The target was 3-dehydroquinate dehydratase: MKILVLNGPNLGRLGTREPEIYGHTTHADLVALCEQTGKDLGVDVEVRQTNHEGEMIGWLHEAADDRIPVVLNAAAWTHYSVAVADACGMLTAPLVEVHISNVHKREDFRQHSYISAVASGVIVGLGVQGYPLAIRWLAER

The starting antibody Fv, numbered sequentially along each chain: VH: QVQLQQSGAELVKPGASVKISCKASGYTFTYDEMNWVKQRPGKGLEWIGQIILYNGNTNYNGKFKGKATLTADKSSSTAYMQFSSLTSEDSAVYFCARAEIDDGSALDYWGQGTTLTVSS VL: DIQMTQTTSSLSASLGDRVSISCRASQDIDNILNWYQQKPDGTVKLLIHYASFLVSGVPSRFSGSGFGTDYSLTITNLEQEDIATYFCQQRFDYPFTFGAGTKLEIK

This is the structural model for those sequences.
Amino acid sequence: MKILVLNGPNLGRLGTREPEIYGHTTHADLVALCEQTGKDLGVDVEVRQTNHEGEMIGWLHEAADDRIPVVLNAAAWTHYSVAVADACGMLTAPLVEVHISNVHKREDFRQHSYISAVASGVIVGLGVQGYPLAIRWLAER
Amino acid sequence: QVQLQQSGAELVKPGASVKISCKASGYTFTYDEMNWVKQRPGKGLEWIGQIILYNGNTNYNGKFKGKATLTADKSSSTAYMQFSSLTSEDSAVYFCARAEIDDGSALDYWGQGTTLTVSS
Amino acid sequence: DIQMTQTTSSLSASLGDRVSISCRASQDIDNILNWYQQKPDGTVKLLIHYASFLVSGVPSRFSGSGFGTDYSLTITNLEQEDIATYFCQQRFDYPFTFGAGTKLEIK
């Protein structure tokens, strides 16, 4: 079983842990968490991140074609992209929407999600632990 | 109501250090990025860096790496920016500004600014 | 670094006019662009996020448009309170750079 974890804009820039290492490798820590969760559950987890809407849409089409379940944090596209939401609607396996923050405690524009309308479930406000929870649900269904 | 209240104006000598504070209220000080922006007269706005409050990690503009140090204290809902080895080029207004960690696209609330004057 | 260019440094217009402020990126930034207003007293507010999405509470006479490298902020029916400096900012990649600003004055 394969699960695809897709992260939208700026999620590759979660900051630097060490002063001597530049760049934004906290996405690498998230990748490691997701991959380890997959190993613990006996599933193949692949993590991708992009700031480009067209690339995200292409990945969602790939997942639809191959019947791959998706964990999606669409980041800014959550609130703005009908195109990403339409691509999510083409999926042939479940989609779990994830947000690190609780978007429902934010400004009213952040409370609207185009993705929630087509998602099988939504996890918000649990930090990065939302990702292992989504992966587990997909793996054990 | 989200508010960011910065510490007051600073007048310091070259070579000194200064620490500017930014106290947040009206929201949960955990899942944000606190950004810092420099404005010199006639020079526009420069992004200095950010601290990601969820994990304490930082991202710096390379121009300010080693000059500015960003920290936060969750218990007091306060972010800090410390400068070292100040020169006259550091005289500016400094803003803190908030963004959401997994929306990341905008600085939606700004502090009032802190004027730093470095003079002999 | 991604350069953000606002070629017009200052702009004069009359009350009720329509103005557009341009912002050009040195590369494609996929609409990850924000507009800010800085009033003469120094206060800064977010107006537009993700190139074209108006922030709640901002008057509907403000709008944003563009794609790729070319973006604009449009203000219709100019009012006295619109006297400010307007900055674009990309947040596509570090460092998150700003345009130099466009100062709007009303005659």
């Amino acid at each position: 079983m394969k699960i695809l974890v897709l992260n939208g804009p700026n999620l590759g820039r979660l900051g630097t842990r060490e002063p001597e290492i530049y760049g934004h490798t906290t996405h690498a820590d998230l990748v490691a968490l997701c991959e380890q969760t997959g190993k613990d559950l006996g599933v193949d987890v692949e993590v991708r991140q992009t700031n480009h809407e067209g690339e995200m849409i292409g990945w969602l089409h790939e997942a639809a074609d191959d019947r791959i379940p998706v964990v999606l944090n669409a980041a800014a596209w959550t609130h703005y992209s009908v195109a990403v939401a339409d691509a999510c609607g083409m999926l042939t396996a479940p989609l779990v929407e994830v947000h690190i923050s609780n978007v429902h405690k934010r400004e009213d524009f952040r409370q609207h999600s185009y993705i929630s309308a087509v998602a099988s479930g939504v996890i918000v406000g649990l930090g990065v632990q939302g990702y292992p929870l989504a992966i587990r649900w997909l793996a054990e269904r | 109501q989200v508010q960011l209240q910065q510490s007051g104006a600073e007048l310091v000598k070259p070579g000194a250090s200064v620490k500017i504070s930014c106290k947040a209220s009206g929201y949960t000080f955990t899942y944000d990025e606190m950004n810092w922006v420099k404005q010199r007269p006639g020079k526009g706005l420069e992004w200095i860096g950010q601290i990601i409050l969820y994990n304490g990690n930082t991202n710096y503009n390379g121009k300010f790496k080693g000059k500015a140090t960003l920290t936060a204290d969750k218990s007091s809902s306060t972010a800090y920016m410390q400068f070292s080895s100040l020169t006259s080029e550091d005289s500016a207004v400094y803003f803190c500004a908030r963004a959401e960690i997994d929306d990341g696209s905008a600085l939606d609330y700004w502090g009032q600014g802190t004027t730093l004057t470095v003079s002999s | 670094d991604i350069q953000m260019t606002q070629t017009t440094s200052s702009l004069s217009a009359s009350l009720g006019d329509r103005v557009s402020i341009s912002c050009r990126a040195s590369q494609d930034i996929d609409n990850i662009l924000n507009w800010y207003q800085q009033k003469p007293d120094g206060t800064v507010k977010l107006l537009i996020h993700y190139a074209s999405f108006l922030v709640s509470g901002v008057p509907s006479r403000f709008s944003g448009s563009g794609f790729g490298t070319d973006y604009s902020l449009t203000i219709t029916n100019l009012e006295q309170e619109d006297i400010a400096t307007y900055f674009c900012q990309q947040r596509f990649d570090y460092p998150f750079t700003f345009g130099a600003g466009t100062k709007l004055e009303i005659k």

All the structures and outcomes here were computed, not measured, and real binding may differ.

## Candidate 1

After heavy-chain N59T/R98Y and light-chain F92N, predicted binding was worse than that of the reference, our best design so far, which here was the starting one. Heavy-chain N59 had hydrogen-bonded to the backbone of target R13, R98 had formed a salt bridge with target E107, and light-chain F92 had rested against target N51 and H52. The model could not place this candidate reliably, and we could not single out a cause.

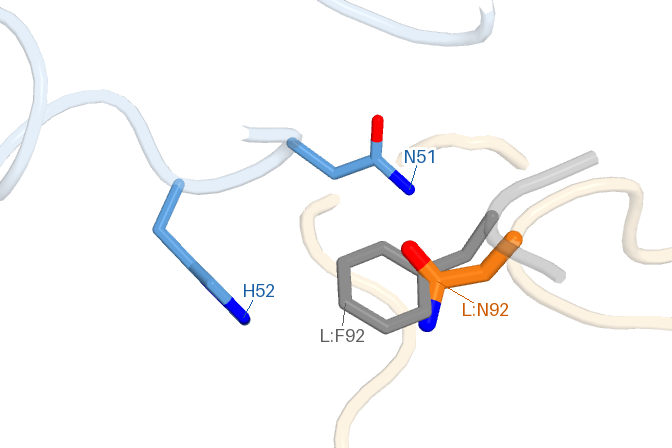
Light-chain F92N beside target N51 and H52, with the old side chain gray, the new one orange and target residues blue. Dashes in these pictures mark polar contacts in a single prediction; the text follows the consensus of the predictions, so the two can differ.

## Candidate 2

With heavy-chain N59S/D102V/D103E and light-chain F53Y, the binder likely ranked far below the reference. Heavy-chain D102 had hydrogen-bonded to target S101 and the backbone of I100, which a valine side chain cannot do. Heavy-chain D103 had paired with target R110, and light-chain F53 had touched target Y80. Losing the aspartate's bonds was a plausible cost, but the pose was uncertain and the mutations came together.

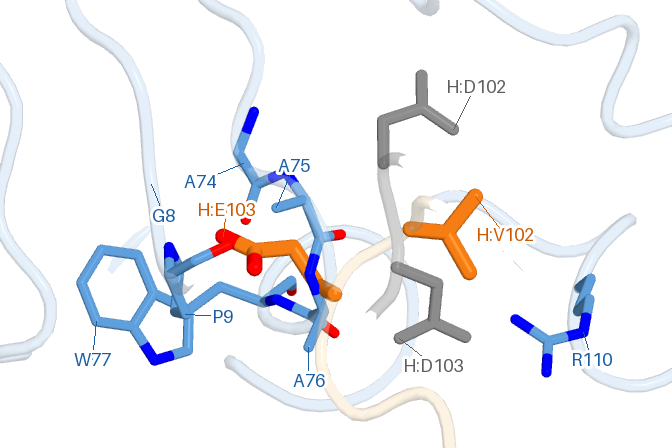
Heavy-chain D102V/D103E, laid onto the reference pose, near target A75, A76, W77 and R110.

## Candidate 3

The light-chain D30L variant showed poorer predicted binding. The aspartate had hydrogen-bonded to the backbone of target E53. No dependable pose emerged, but leucine has no polar group to offer a backbone, so the loss of that bond was a reasonable explanation.

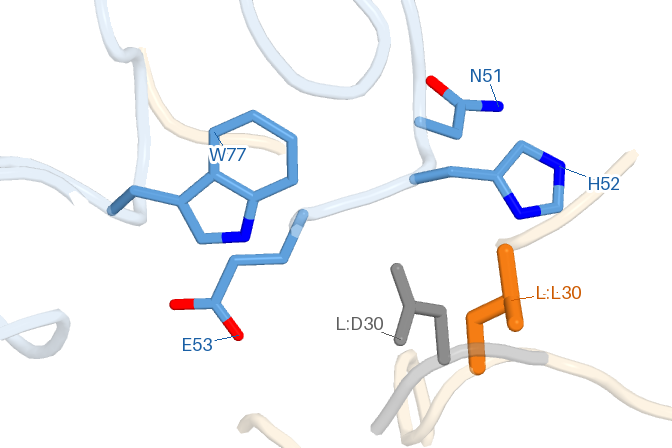
Light-chain D30L near target N51, H52, E53 and W77.

## Candidate 4

The thing to know about heavy-chain Y54D was that it weakened the modelled interaction. The tyrosine had lain against target G127 and V128 and hydrogen-bonded to the V128 backbone. We had no trustworthy new pose, but a short, charged aspartate probably made a poor substitute for a ring on this nonpolar patch.

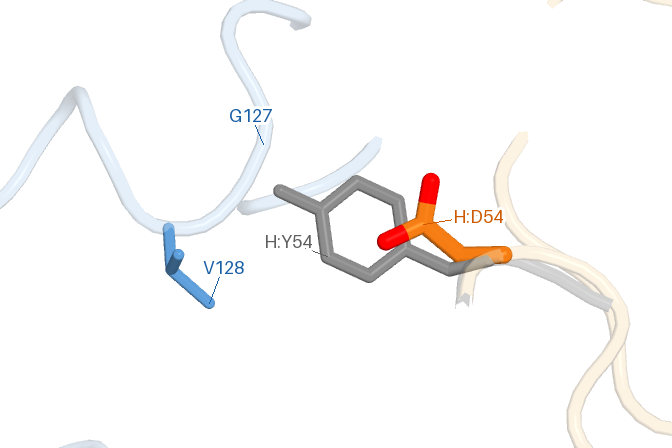
Heavy-chain Y54D, laid onto the reference pose, beside target G127 and V128.

## Candidate 5

Predicted binding after heavy-chain R98K/D108Q and light-chain I32D was far worse than that of the reference. Heavy-chain R98 and D108 had formed salt bridges with target E107 and R110, respectively, while light-chain I32 had sat against target P9. The mutations neutralized one bridging partner and put a charge where the proline had met hydrocarbon. Either might have hurt, though the binder's placement was too uncertain to tell.

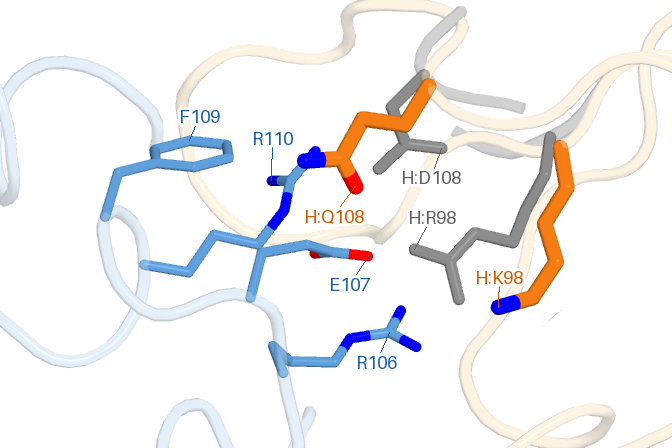
Heavy-chain R98K/D108Q, laid onto the reference pose, near target R106, E107, F109 and R110.

## Candidate 6

With heavy-chain D32G and light-chain S56H/F92V, the binder was expected to rank far below the reference. Glycine removed the side chain that had formed a salt bridge with target R106, and valine removed the ring beside target N51 and H52. Light-chain S56 had only grazed target D108. Again the pose was unresolved, and no one mutation could be blamed.

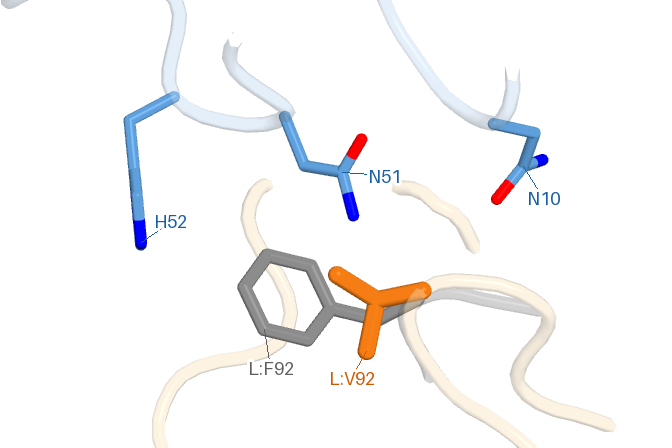
Light-chain F92V, laid onto the reference pose, near target N10, N51 and H52.

## Candidate 7

The heavy-chain S105Q variant showed essentially unchanged predicted binding. This CDR-H3 serine had just brushed target N10, A76 and Y80. The longer glutamine hydrogen-bonded to N10 and leaned on A76, yet the added contacts brought no clear benefit, and the serine stayed.

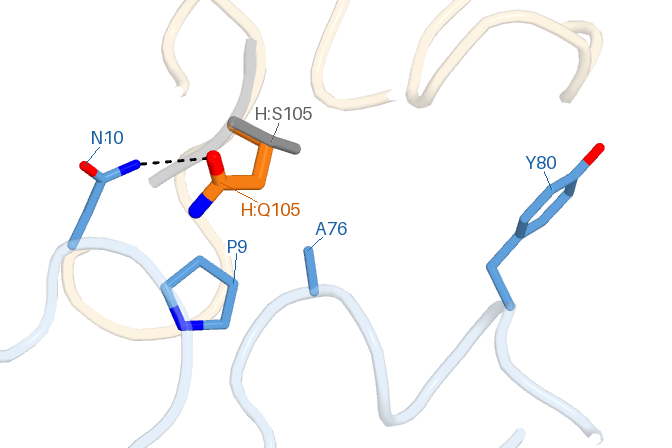
Heavy-chain S105Q among target P9, N10, A76 and Y80.

## Candidate 8

Light-chain Y94E strengthened the predicted interaction. In CDR-L3, the tyrosine had lain along target R13 and hydrogen-bonded to its backbone. Glutamate stayed against the arginine and formed a salt bridge in place of that bond, so complementary charge was the likely benefit. Elsewhere, heavy-chain D102 gained a hydrogen bond to the backbone of target S101. This candidate became the reference.

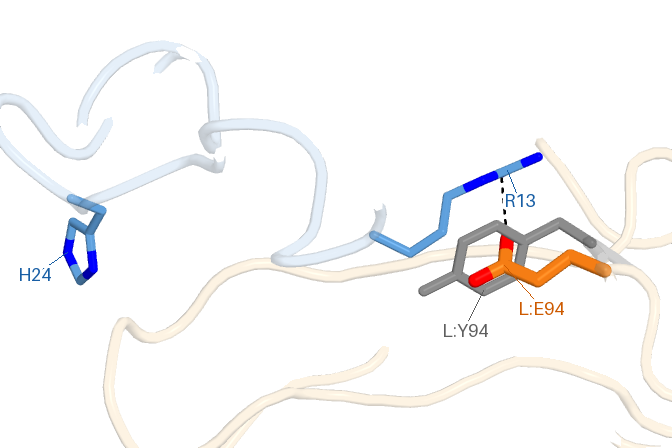
Light-chain Y94E with target R13 and H24.

## Candidate 9

After heavy-chain I52K and light-chain Y50H/F92H, computed binding was far worse than that of the new reference. Heavy-chain I52 had made a hydrophobic contact with target L14, light-chain Y50 had nestled against target W77 and Y80, and light-chain F92 had covered target N51 and H52. A charge and smaller, more polar rings may have suited these surfaces poorly, but without a credible pose that remained a guess.

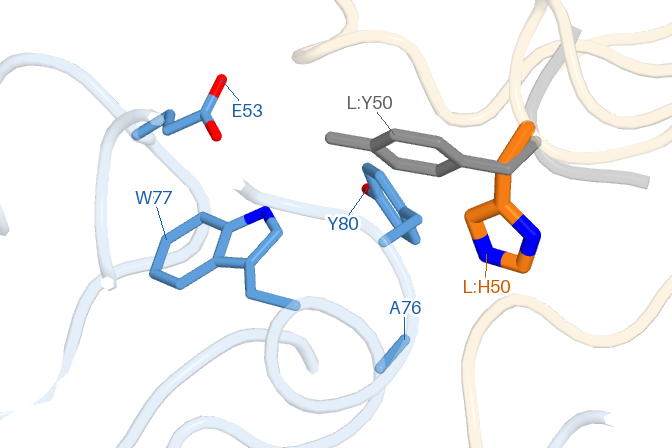
Light-chain Y50H near target E53, A76, W77 and Y80.

## Candidate 10

With heavy-chain Y27Q/Y54F/E100D and light-chain L33F, the binder likely ranked above the reference. Heavy-chain Y27 had made no lasting contact, whereas glutamine hydrogen-bonded to target R106 and E107. Heavy-chain F54 gave up the tyrosine's hydrogen bond and its contact with target G127, but lay against target L14, I100 and V128. Set beside the earlier aspartate, that suggested the ring mattered more than the hydroxyl.

Heavy-chain E100 had bridged to target R106. The shorter aspartate paired with both R106 and R110, though it lost a hydrogen bond to target S101. Light-chain position 33 had no steady contact before or after. Elsewhere, the backbones of heavy-chain T28 and Y31 bonded to target R106, heavy-chain D103 bonded to target Y80, and heavy-chain T58 let go of target E18. The credit belonged to the set, and all four mutations were carried forward.

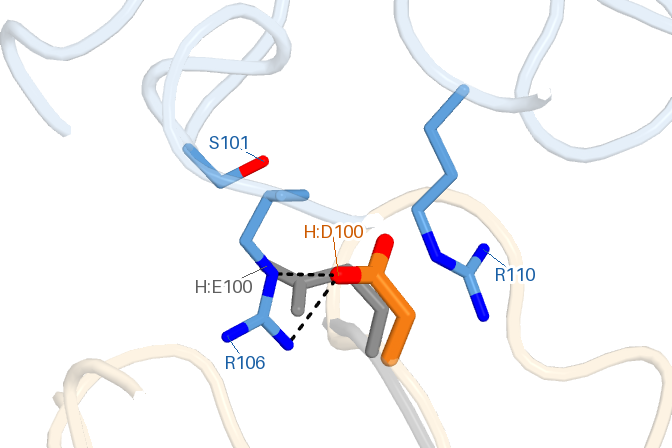
Heavy-chain E100D with target S101, R106 and R110.

## Candidate 11

The light-chain N31K variant showed better predicted binding. The CDR-L1 asparagine had no consistent partner, and the lysine only just reached target E53. A positive charge near that glutamate may have helped, although no salt bridge appeared and so faint a contact explained little. The lysine joined the reference.

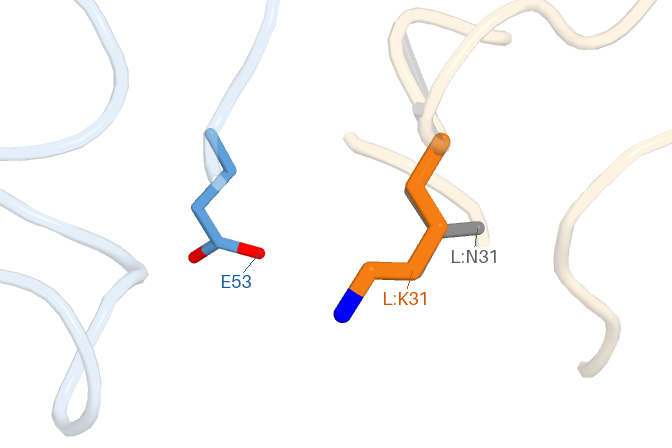
Light-chain N31K near target E53.

## Candidate 12

Heavy-chain L53I and light-chain F53H/P95L together strengthened the modelled interaction. Light-chain H53 rested on target Y80 as the phenylalanine had, and the other two positions made no steady contact before or after. Around them, heavy-chain I101 settled against target L14, light-chain R91 against target N10 and light-chain E94 against target G12, while heavy-chain D103 lost its bond to target Y80. The loops may have shifted, but we could not say which mutation was responsible. All three were kept.

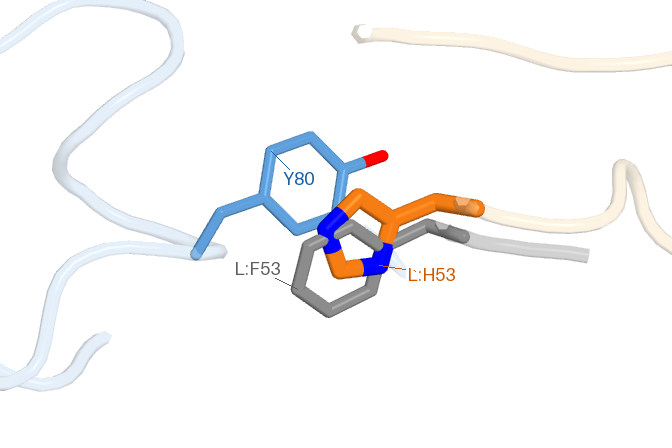
Light-chain F53H beside target Y80.

## Candidate 13

Predicted binding after heavy-chain R98A/D102L and light-chain F92Y was far worse than that of the reference. Heavy-chain D102 had been hydrogen-bonding to target N73 and S101 and to the backbones of I100 and S101, a polar site that leucine seemed ill suited to fill. But alanine also removed the salt bridge to target E107, and tyrosine added a hydroxyl to the ring beside target N51 and H52. With no reliable pose, these effects could not be separated.

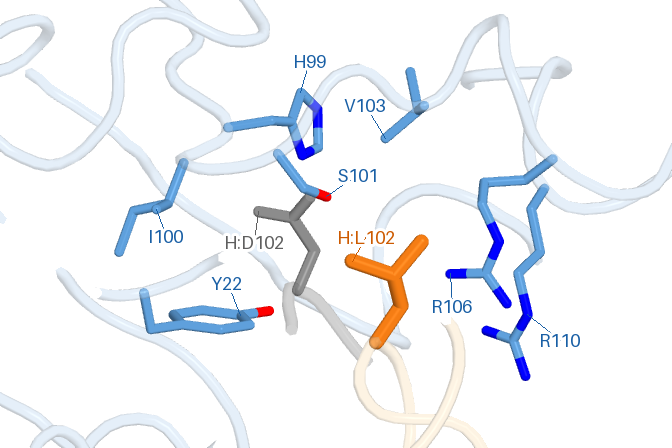
Heavy-chain D102L near target H99, I100, S101, R106 and R110.

## Candidate 14

With heavy-chain Q27A, the binder likely ranked below the reference. The CDR-H1 glutamine had lain against target R106 and hydrogen-bonded to both R106 and E107, while alanine held on to neither. Because this mutation came alone, it supported the idea that the glutamine's reach and polar tip were useful.

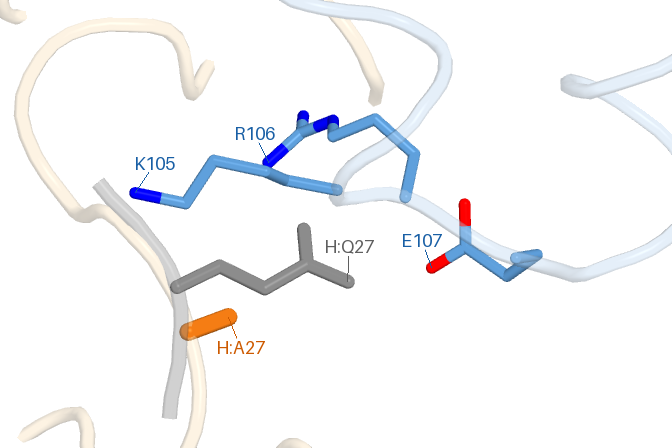
Heavy-chain Q27A near target K105, R106 and E107.

## Candidate 15

The heavy-chain D108E variant showed poorer predicted binding. Like aspartate, glutamate formed a salt bridge with target R110 and sat near the like-charged target E107. However, heavy-chain Q27 lost its contacts with target R106 and E107, while heavy-chain T28 picked up target K105 and R106. The extra length may have disturbed this charged cluster, and the aspartate stayed.

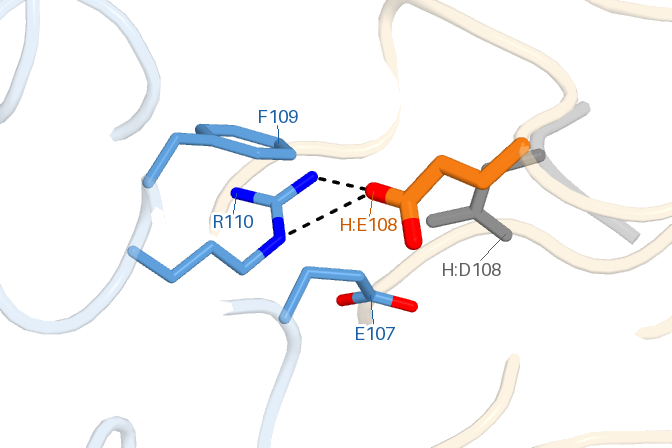
Heavy-chain D108E with target E107, F109 and R110.

## What the predictions favored

The best design was candidate 12, which had a confidently modelled interface and was predicted to bind far better than the start. It carried heavy-chain Y27Q/L53I/Y54F/E100D and light-chain N31K/L33F/F53H/Y94E/P95L.

Its sequence was: VH: QVQLQQSGAELVKPGASVKISCKASGQTFTYDEMNWVKQRPGKGLEWIGQIIIFNGNTNYNGKFKGKATLTADKSSSTAYMQFSSLTSEDSAVYFCARADIDDGSALDYWGQGTTLTVSS VL: DIQMTQTTSSLSASLGDRVSISCRASQDIDKIFNWYQQKPDGTVKLLIHYASHLVSGVPSRFSGSGFGTDYSLTITNLEQEDIATYFCQQRFDELFTFGAGTKLEIK

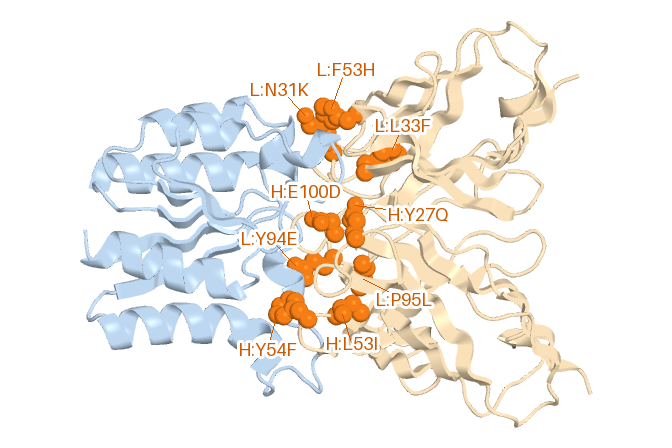
The whole final complex, with the target pale blue, the binder pale orange and side chains that differ from the start as orange spheres.

So what did this target want? The predictions favored matching its charges. Heavy-chain aspartates 32, 100, 103 and 108 met target R106 and R110, R98 paired with target E107, and Q27 linked R106 and E107. Heavy-chain D102 supplied hydrogen bonds around target N73, I100 and S101, as light-chain D30 did at the backbone of target E53, where light-chain K31 was also favored. Target R13 suited acidic neighbors such as light-chain E94, although in the final model its salt bridge was with heavy-chain E33.

The less polar surfaces were met by hydrocarbon and rings: heavy-chain I52 and I101 on target L14, heavy-chain F54 on target V128, and light-chain I32 on target P9. Light-chain H49, Y50 and H53 gathered around target Y80, with Y50 also on W77, and light-chain F92 covered target N51 and H52.

Single mutations argued against leucine at light-chain 30 and, in the heavy chain, against alanine at 27, aspartate at 54 and even the conservative glutamate at 108. Every candidate that replaced heavy-chain R98, heavy-chain D102 or light-chain F92 also fell in predicted binding, but always alongside other mutations, so the case for preserving those three was suggestive rather than settled.